Designing a nanobody against the toxin RelE

The target is RelE from Haloferula, the mRNA-degrading endonuclease of a RelBE toxin-antitoxin system. The binding site lies mainly on two helices, one near each end of its chain.

Target sequence: MIFHETDVFTARIVELIDDESYSALQAVLVADPEAGDLIPRSKGLRKIRWMGSGRGKRGGIRVIYYLVHHEEIFMIYAYPKNREADLNQRHLQILRDLVEQHLNQ

Starting nanobody sequence: EVQLVESGGGVVQPGGSLRLSCVASRITLSSNSVAWYRQTPGNQRDWLATITRSGGTLYADSVKGRFTVSRDNAKNTVYLQMNSLRPEDTALYYCRDDNGSYWGQGTLVTVSS

In silico complex, binder last:
């Protein structure tokens, strides 16, 4: 299993969880790459729930990823649960644009 | 392999504005997402903003509302408009292709009275 990260994901994830927790999230996705729910109307983006653990982040977080052929996962975005309302169709299109650049390679 | 060149840095007073440019030398930027970063001595580069190939934007909380990223595909250029500048914005500023491996020389911004 190969993990790729967008620049924004890398920046967000270090603010939301510590390294041990991120390794655990990756292990869950290795064991079950389809663990996250498909997001409707997103052309294959998945959302998985996780717990915040760093720098005063308490409560749930969400991780948006894209699975390619069960061999590669693009980690696209991460955000705290209280920002869920910001995840609208315009935001999803932005995230899809990010992953499509990498898929064309 | 995507090589981007930063320019437009300079010295400005607190509260001032400055626009940085990010230009590709060998490729058309219209198919690329571009990220801006900044770095102070002895520290890692901090992600600031991303603009996608279709013009969608994402910002770090530290600059949201003060910085605006935009693109002009006809000029093959991405811009970072910086308003309400503060001394803590003093840094070397970089742009790069999203998840790319190339870092340019950067452009220096100094916010000082």
């Amino acid at each position: 299993m190969i993990f790729h990260e967008t620049d924004v994901f890398t920046a967000r994830i270090v603010e939301l969880i510590d390294d041990e927790s991120y390794s655990a999230l990756q292990a869950v996705l290795v064991a079950d790459p389809e663990a996250g729910d498909l997001i409707p109307r997103s052309k294959g983006l998945r959302k998985i729930r996780w717990m915040g653990s760093g720098r005063g982040k308490r409560g749930g977080i969400r991780v948006i990823y894209y699975l390619v052929h069960h061999e590669e996962i693009f980690m696209i975005y991460a955000y705290p649960k209280n920002r869920e309302a910001d995840l609208n169709q315009r935001h999803l299109q932005i995230l899809r644009d990010l992953v499509e650049q990498h898929l064309n390679q | 392999e995507v090589q981007l060149v930063e320019s437009g840095g300079g010295v400005v007073q607190p509260g001032g504005s400055l626009r940085l440019s990010c230009v590709a030398s060998r490729i058309t930027l219209s198919s690329n997402s571009v990220a801006w970063y900044r770095q102070t001595p002895g520290n890692q580069r901090d992600w600031l903003a991303t603009i996608t190939r279709s013009g969608g934007t994402l910002y770090a909380d530290s600059v949201k509302g003060r910085f605006t990223v935009s693109r002009d595909n006809a000029k093959n250029t991405v811009y970072l408009q910086m308003n309400s500048l503060r001394p803590e914005d003093t840094a070397l500023y970089y742009c790069r292709d999203d998840n790319g491996s190339y870092w340019g020389q950067g452009t220096l911004v100094t916010v000082s009275s």

Residues are numbered sequentially along each chain, not by an antibody scheme. All structures here are computed, and every change in binding reflects a model's judgment of the interface rather than a measurement.

At the start, the binder's Ala35, Tyr37, Arg96 and Asp98 surround the target's Asp7, while its Trp47 and Leu58 cover the target's Val8. Binder CDR1 and CDR2 face the C-terminal helix. Each candidate is compared with the parent sequence, the best design up to that point.

The first candidate mutates leucine 58 to valine in CDR2 and scores far below the parent. The leucine rests against the target's Val8 and Ile94, whereas the valine variant yields no reliable binding geometry. The shorter side chain probably cannot span this hydrophobic patch.

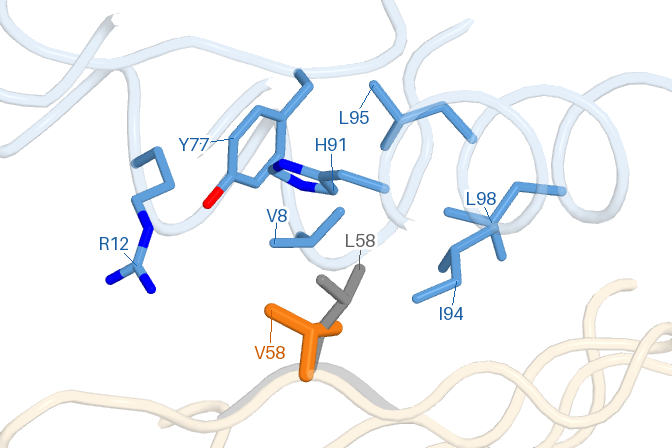
Leucine 58 to valine, overlaid on the parent pose near target Val8 and Ile94, with the old side chain gray, the new one orange and target residues blue. Dashes in these pictures mark polar contacts in a single prediction; the description keeps to bonds found in a majority of the models.

Mutating asparagine 32 to tyrosine in CDR1 is predicted to stabilize the complex. The asparagine grazes the target's Gln101, and the tyrosine also brushes Gln105, which hardly explains the gain. Nearby, binder Arg53 moves its salt bridge from target Glu100 to Asp97 and settles against Gln101. Binder Ser54 adds a backbone hydrogen bond to target Asp97, while the binder's own Asp97 loses its bond to Gln101. The benefit may therefore be indirect. This candidate becomes the parent.

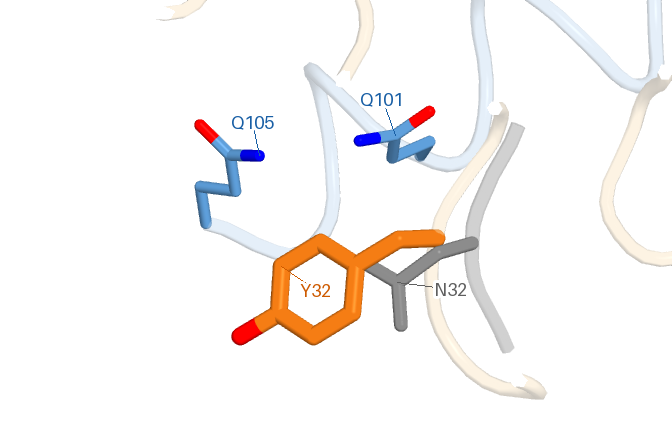
Asparagine 32 to tyrosine, with target Gln101 and Gln105.

Alanine 35 to leucine, at the end of CDR1, is strongly disfavored by the calculation. The alanine's methyl group sits against target Asp7, and with leucine the model cannot place the binder convincingly. There is probably little room beside that aspartate.

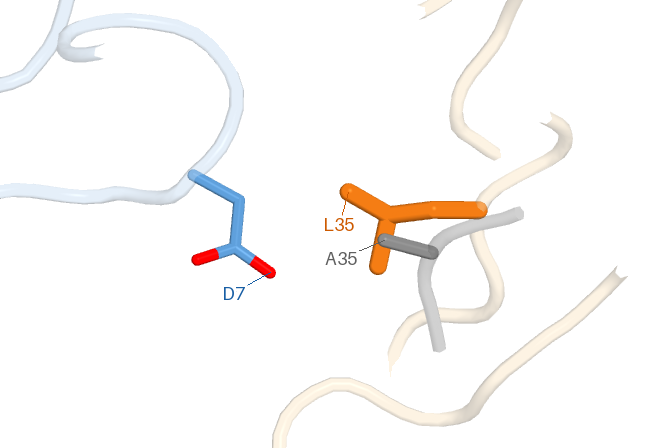
Alanine 35 to leucine, with target Asp7.

With serine 54 mutated to phenylalanine in CDR2, the design ranks much lower. Serine hydrogen bonds to target Asp97 through side chain and backbone; the ring merely leans on it. Binder Thr52 and Arg53 lose their polar links to that aspartate too. A nonpolar ring seems a poor partner for the carboxylate.

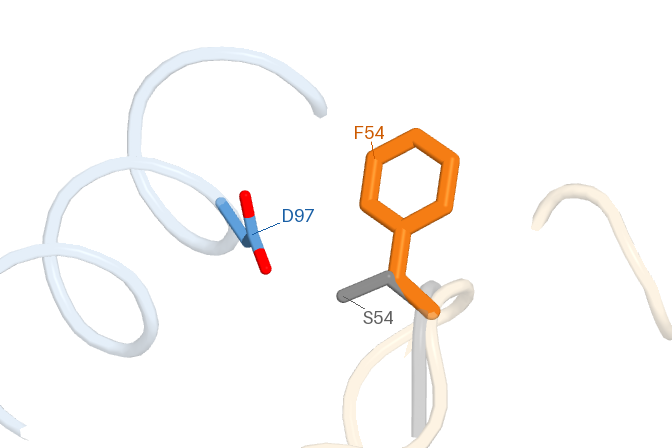
Serine 54 to phenylalanine, with target Asp97.

Changing aspartate 98 to leucine in CDR3 is predicted to destabilize the complex severely. The aspartate lies close to the like charge of target Asp7, but it also hydrogen bonds to that residue's backbone and to target His102. Leucine cannot make these bonds, and no dependable pose emerges. The bonds apparently outweigh the repulsion.

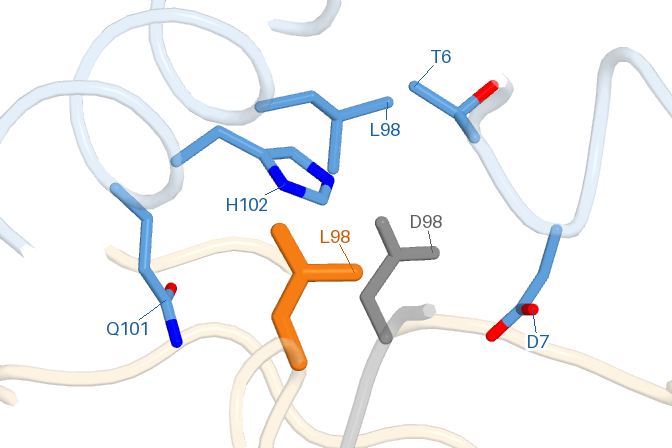
Aspartate 98 to leucine, with target Thr6, Asp7 and His102.

Arginine 53 to serine, in CDR2, scores below the parent. The salt bridge to target Asp97 and the contact with Gln101 disappear, as do hydrogen bonds from binder Thr52 and the Ser54 backbone. Serine keeps no consistent contact, probably because it is too short.

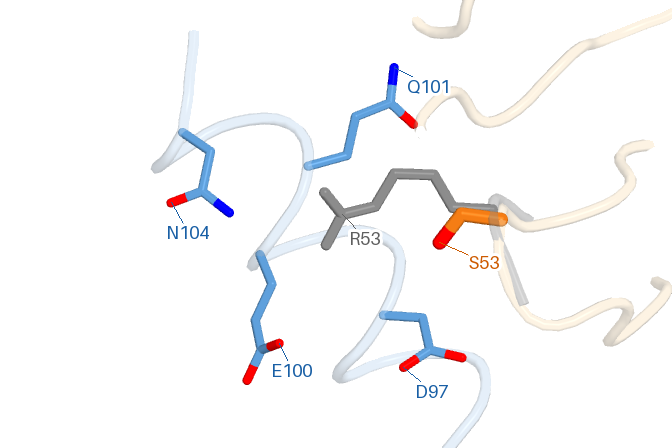
Arginine 53 to serine, with target Asp97, Glu100 and Gln101.

The next candidate combines tyrosine 32 to serine, tyrosine 59 to glutamate and aspartate 98 to serine, one in each CDR, and ranks far lower. Binder Ser32 only skims target Gln101, and Glu59 lacks the tyrosine's backbone hydrogen bond to target Arg12. Binder Ser98 bonds to target Asp7 but no longer to His102. Any of these changes could contribute.

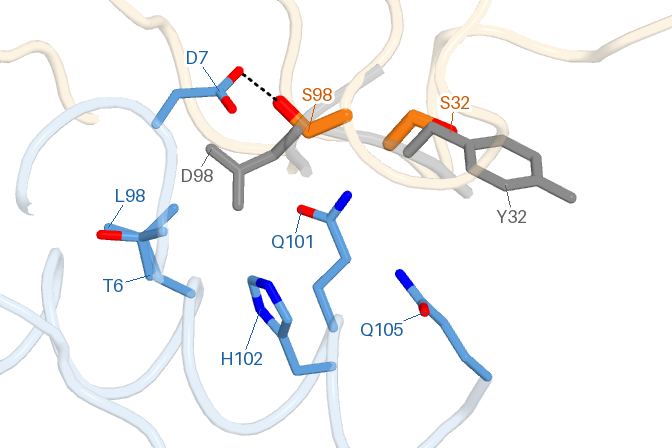
Aspartate 98 to serine and tyrosine 32 to serine, with target Asp7, Gln101, His102 and Gln105.

Serine 33 to proline in CDR1, with arginine 53 to tryptophan and serine 54 to proline in CDR2, is heavily disfavored. The original residues make polar contacts with target Gln101 and Asp97, and the variant has no trustworthy pose. Proline lacks both a hydroxyl and a backbone NH, and tryptophan lacks a charge, so there are several plausible causes.

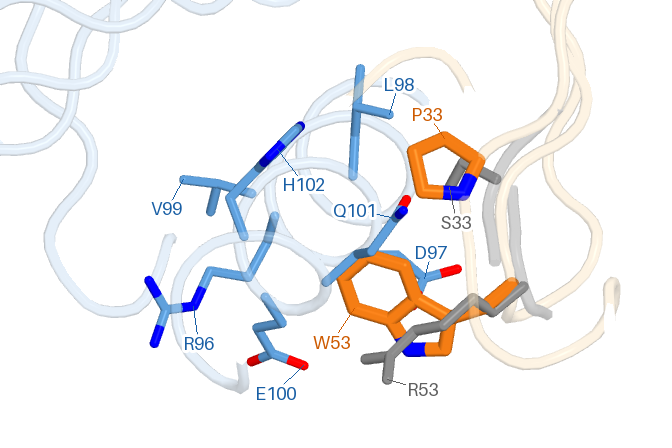
Arginine 53 to tryptophan and serine 33 to proline, overlaid on the parent pose near target Asp97 and Gln101.

When arginine 96 is mutated to histidine in CDR3, the candidate ranks lower. A salt bridge to target Asp7 becomes a hydrogen bond, and CDR2 loses some of its links to target Asp97. The shorter, mostly neutral histidine presumably offsets the negative charge of Asp7 less well.

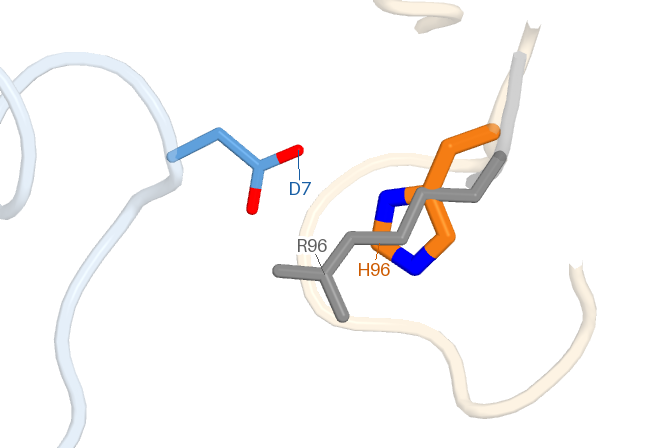
Arginine 96 to histidine, with target Asp7.

Together, tyrosine 32 to valine, threonine 52 to phenylalanine and arginine 96 to tyrosine score far below the parent. In the parent, binder Tyr32 is peripheral, Thr52 hydrogen bonds to target Asp97 and touches Leu98, and Arg96 pairs with target Asp7. The variant finds no clear placement, perhaps because both target aspartates lose a partner.

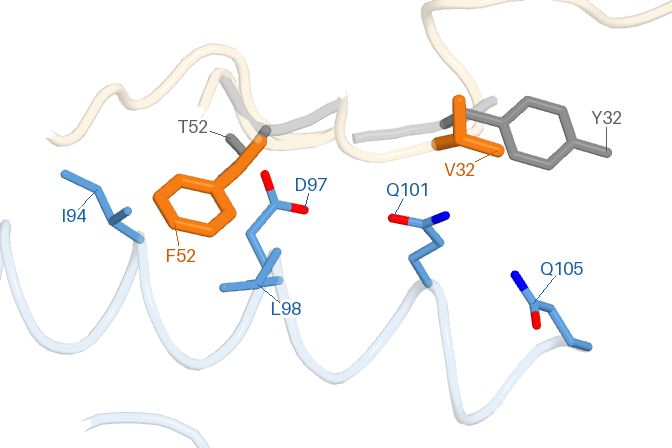
Threonine 52 to phenylalanine and tyrosine 32 to valine, overlaid on the parent pose near target Asp97, Leu98 and Gln101.

A candidate carrying serine 33 to asparagine, arginine 53 to lysine and leucine 58 to valine is predicted to destabilize the complex greatly. These positions normally meet target Gln101, Asp97 and the Val8 patch, respectively, but the pose is now uncertain. Valine 58 has a similar effect alone, so we learn little about the other two mutations.

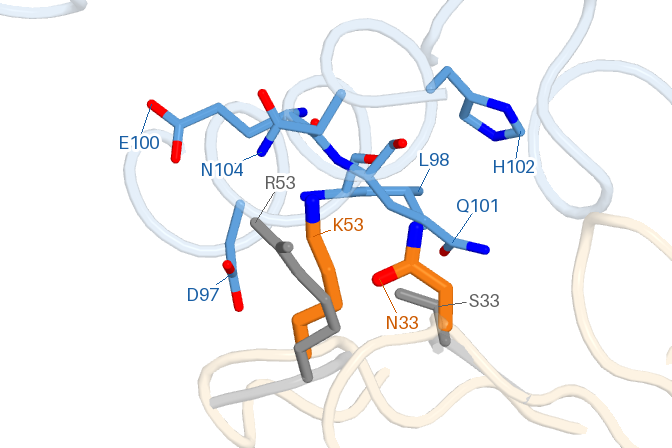
Arginine 53 to lysine and serine 33 to asparagine, overlaid on the parent pose near target Asp97 and Gln101.

Serine 33 to isoleucine, in CDR1, also ranks much lower. The serine hydrogen bonds to target Gln101 through its hydroxyl and backbone. Isoleucine leaves the model without a credible complex, suggesting that this spot suits a small polar residue.

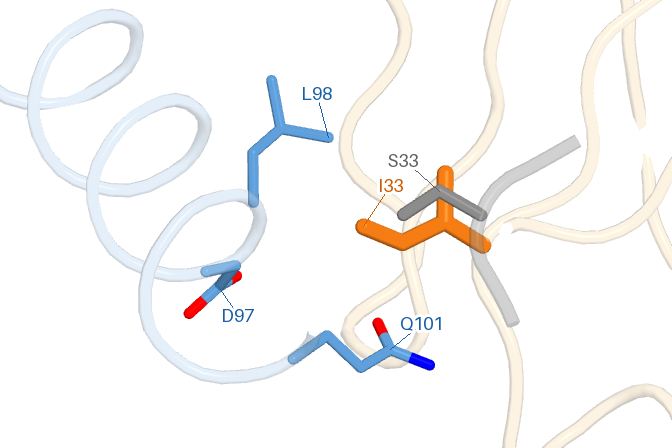
Serine 33 to isoleucine, with target Asp97, Leu98 and Gln101.

Arginine 53 to glutamine and serine 54 to arginine in CDR2, with asparagine 99 to serine in CDR3, score above the parent. The salt bridge to target Asp97 passes from binder position 53 to 54, and Gln53 hydrogen bonds to the aspartate's backbone, although Thr52 loses its bond. Binder Ser99 keeps the asparagine's bonds to target Glu5 and Asp7, and now hydrogen bonds to His102 instead of just touching it. No single mutation can take the credit, and all three pass into the new parent.

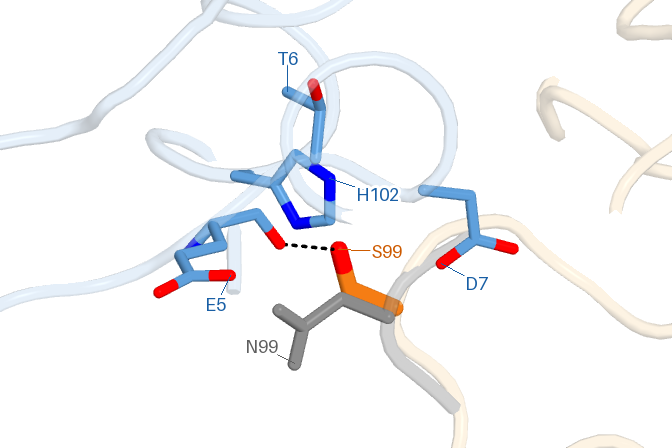
Asparagine 99 to serine, with target Glu5, Asp7 and His102.

Glycine 56 to tryptophan in CDR2, plus aspartate 98 to lysine and serine 99 to lysine in CDR3, is strongly disfavored. The glycine lightly touches target Ile94, and the CDR3 pair bonds to target Glu5, Asp7 and His102. No reliable pose remains. Lysines might seem to suit this acidic patch, but they may disrupt its short hydrogen bonds, or the tryptophan may clash.

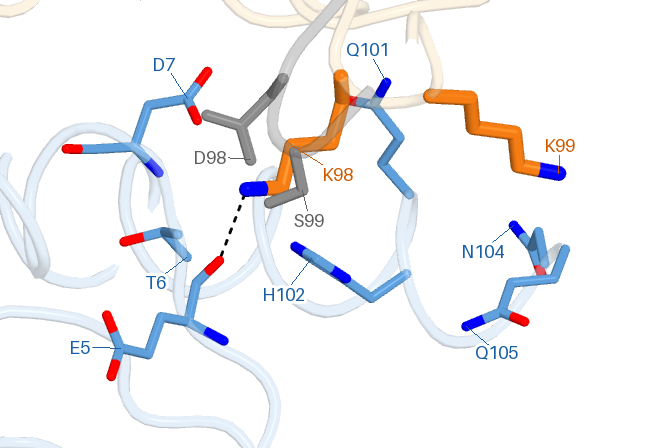
Aspartate 98 to lysine and serine 99 to lysine, with target Glu5, Asp7 and His102.

Mutating threonine 50 to isoleucine in CDR2 lowers the ranking. Either residue only grazes target Leu98. Binder Leu58 gains contact with target His91, and binder Asp98 loses contact with target Thr6, but these shifts offer no clear explanation.

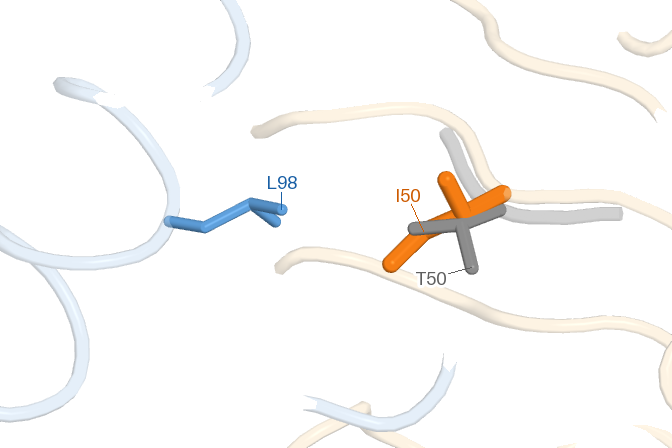
Threonine 50 to isoleucine, with target Leu98.

The combination of glutamine 53 to arginine, threonine 57 to alanine and aspartate 98 to threonine scores far below the parent. Binder Gln53 engages target Asp97, Thr57 skims Ile94, and Asp98 links Asp7 and His102; the variant cannot be placed with confidence. Position 98 is a likely cause, given the leucine result, though it is not isolated here.

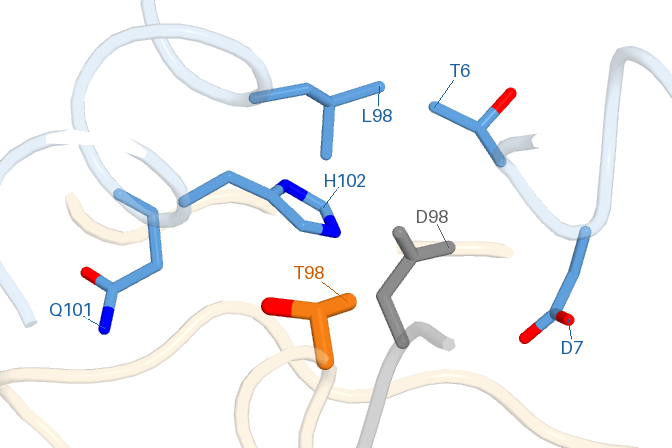
Aspartate 98 to threonine, with target Thr6, Asp7 and His102.

Serine 99 to histidine, in CDR3, is predicted to destabilize the complex. Histidine retains the bonds to target Asp7 and His102 and presses against the latter, but it loses the bond to the backbone of target Glu5. The ring may be too bulky to satisfy both sides.

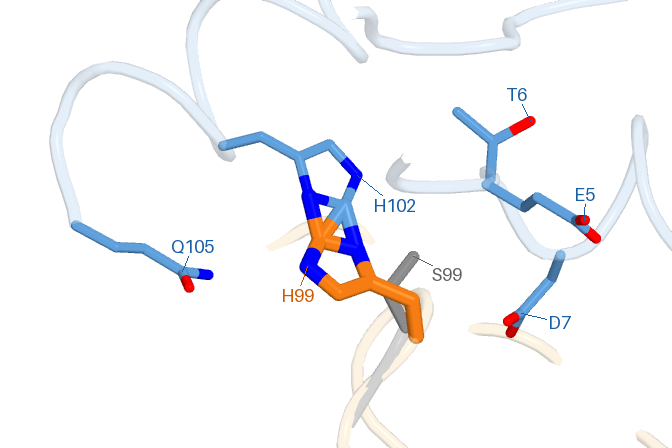
Serine 99 to histidine, with target Glu5, Asp7 and His102.

With glutamine 53 to arginine, arginine 54 to serine and serine 99 to glutamine, the design ranks far lower. Binder Arg53 pairs with target Glu100, while Ser54 offers target Asp97 a hydrogen bond in place of a salt bridge. Binder Gln99 still bonds to target Glu5 and His102, but both it and binder Asp98 lose a hydrogen bond to Asp7. The CDR2 mutations simply restore the previous parent's residues, which suggests that the longer glutamine adds a cost of its own.

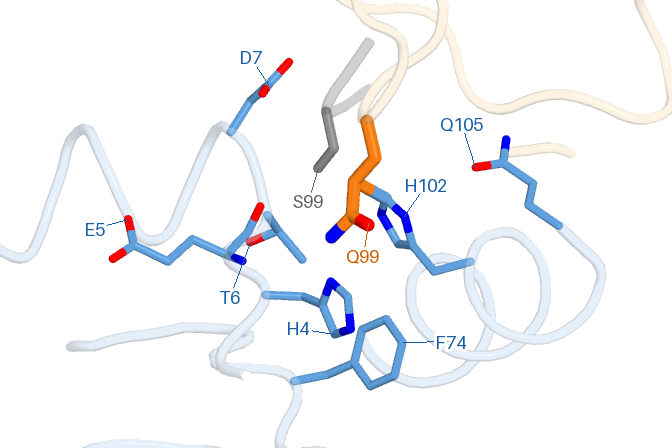
Serine 99 to glutamine, with target Glu5, Asp7 and His102.

The best design overall carries asparagine 32 to tyrosine, arginine 53 to glutamine, serine 54 to arginine and asparagine 99 to serine. It ranks above the start, and its interface is predicted with confidence.

Final nanobody sequence: EVQLVESGGGVVQPGGSLRLSCVASRITLSSYSVAWYRQTPGNQRDWLATITQRGGTLYADSVKGRFTVSRDNAKNTVYLQMNSLRPEDTALYYCRDDSGSYWGQGTLVTVSS

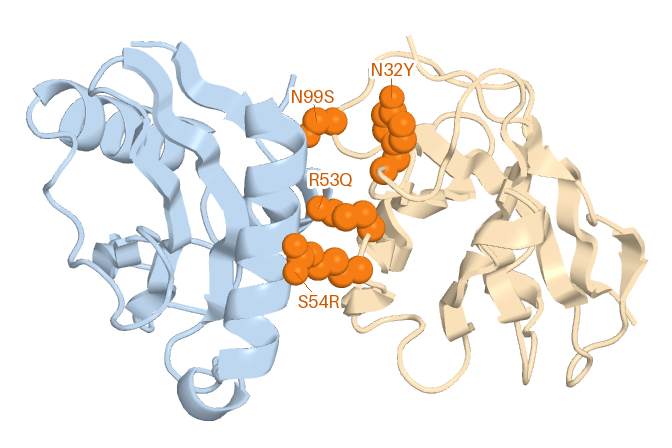
The final complex, with the target pale blue, the binder pale orange and the side chains that differ from the start as orange spheres.

The predictions favor a binder that surrounds the target's Asp7 with a small alanine at 35, a positive arginine at 96 and a hydrogen-bonding aspartate at 98. A compact polar residue at 99 bridges target Glu5, Asp7 and His102. Along the C-terminal helix, they favor serine at 33 for target Gln101, and a long polar side chain at 53 with an arginine at either 53 or 54 for target Asp97. Leucine at 58 covers target Val8 and Ile94, and tyrosine is preferred to asparagine at the peripheral position 32. The calculation disfavors added bulk at 35 or 99, shortening at 53 or 58, loss of charge at 96, and hydrophobic replacements at 33, 50, 54 or 98.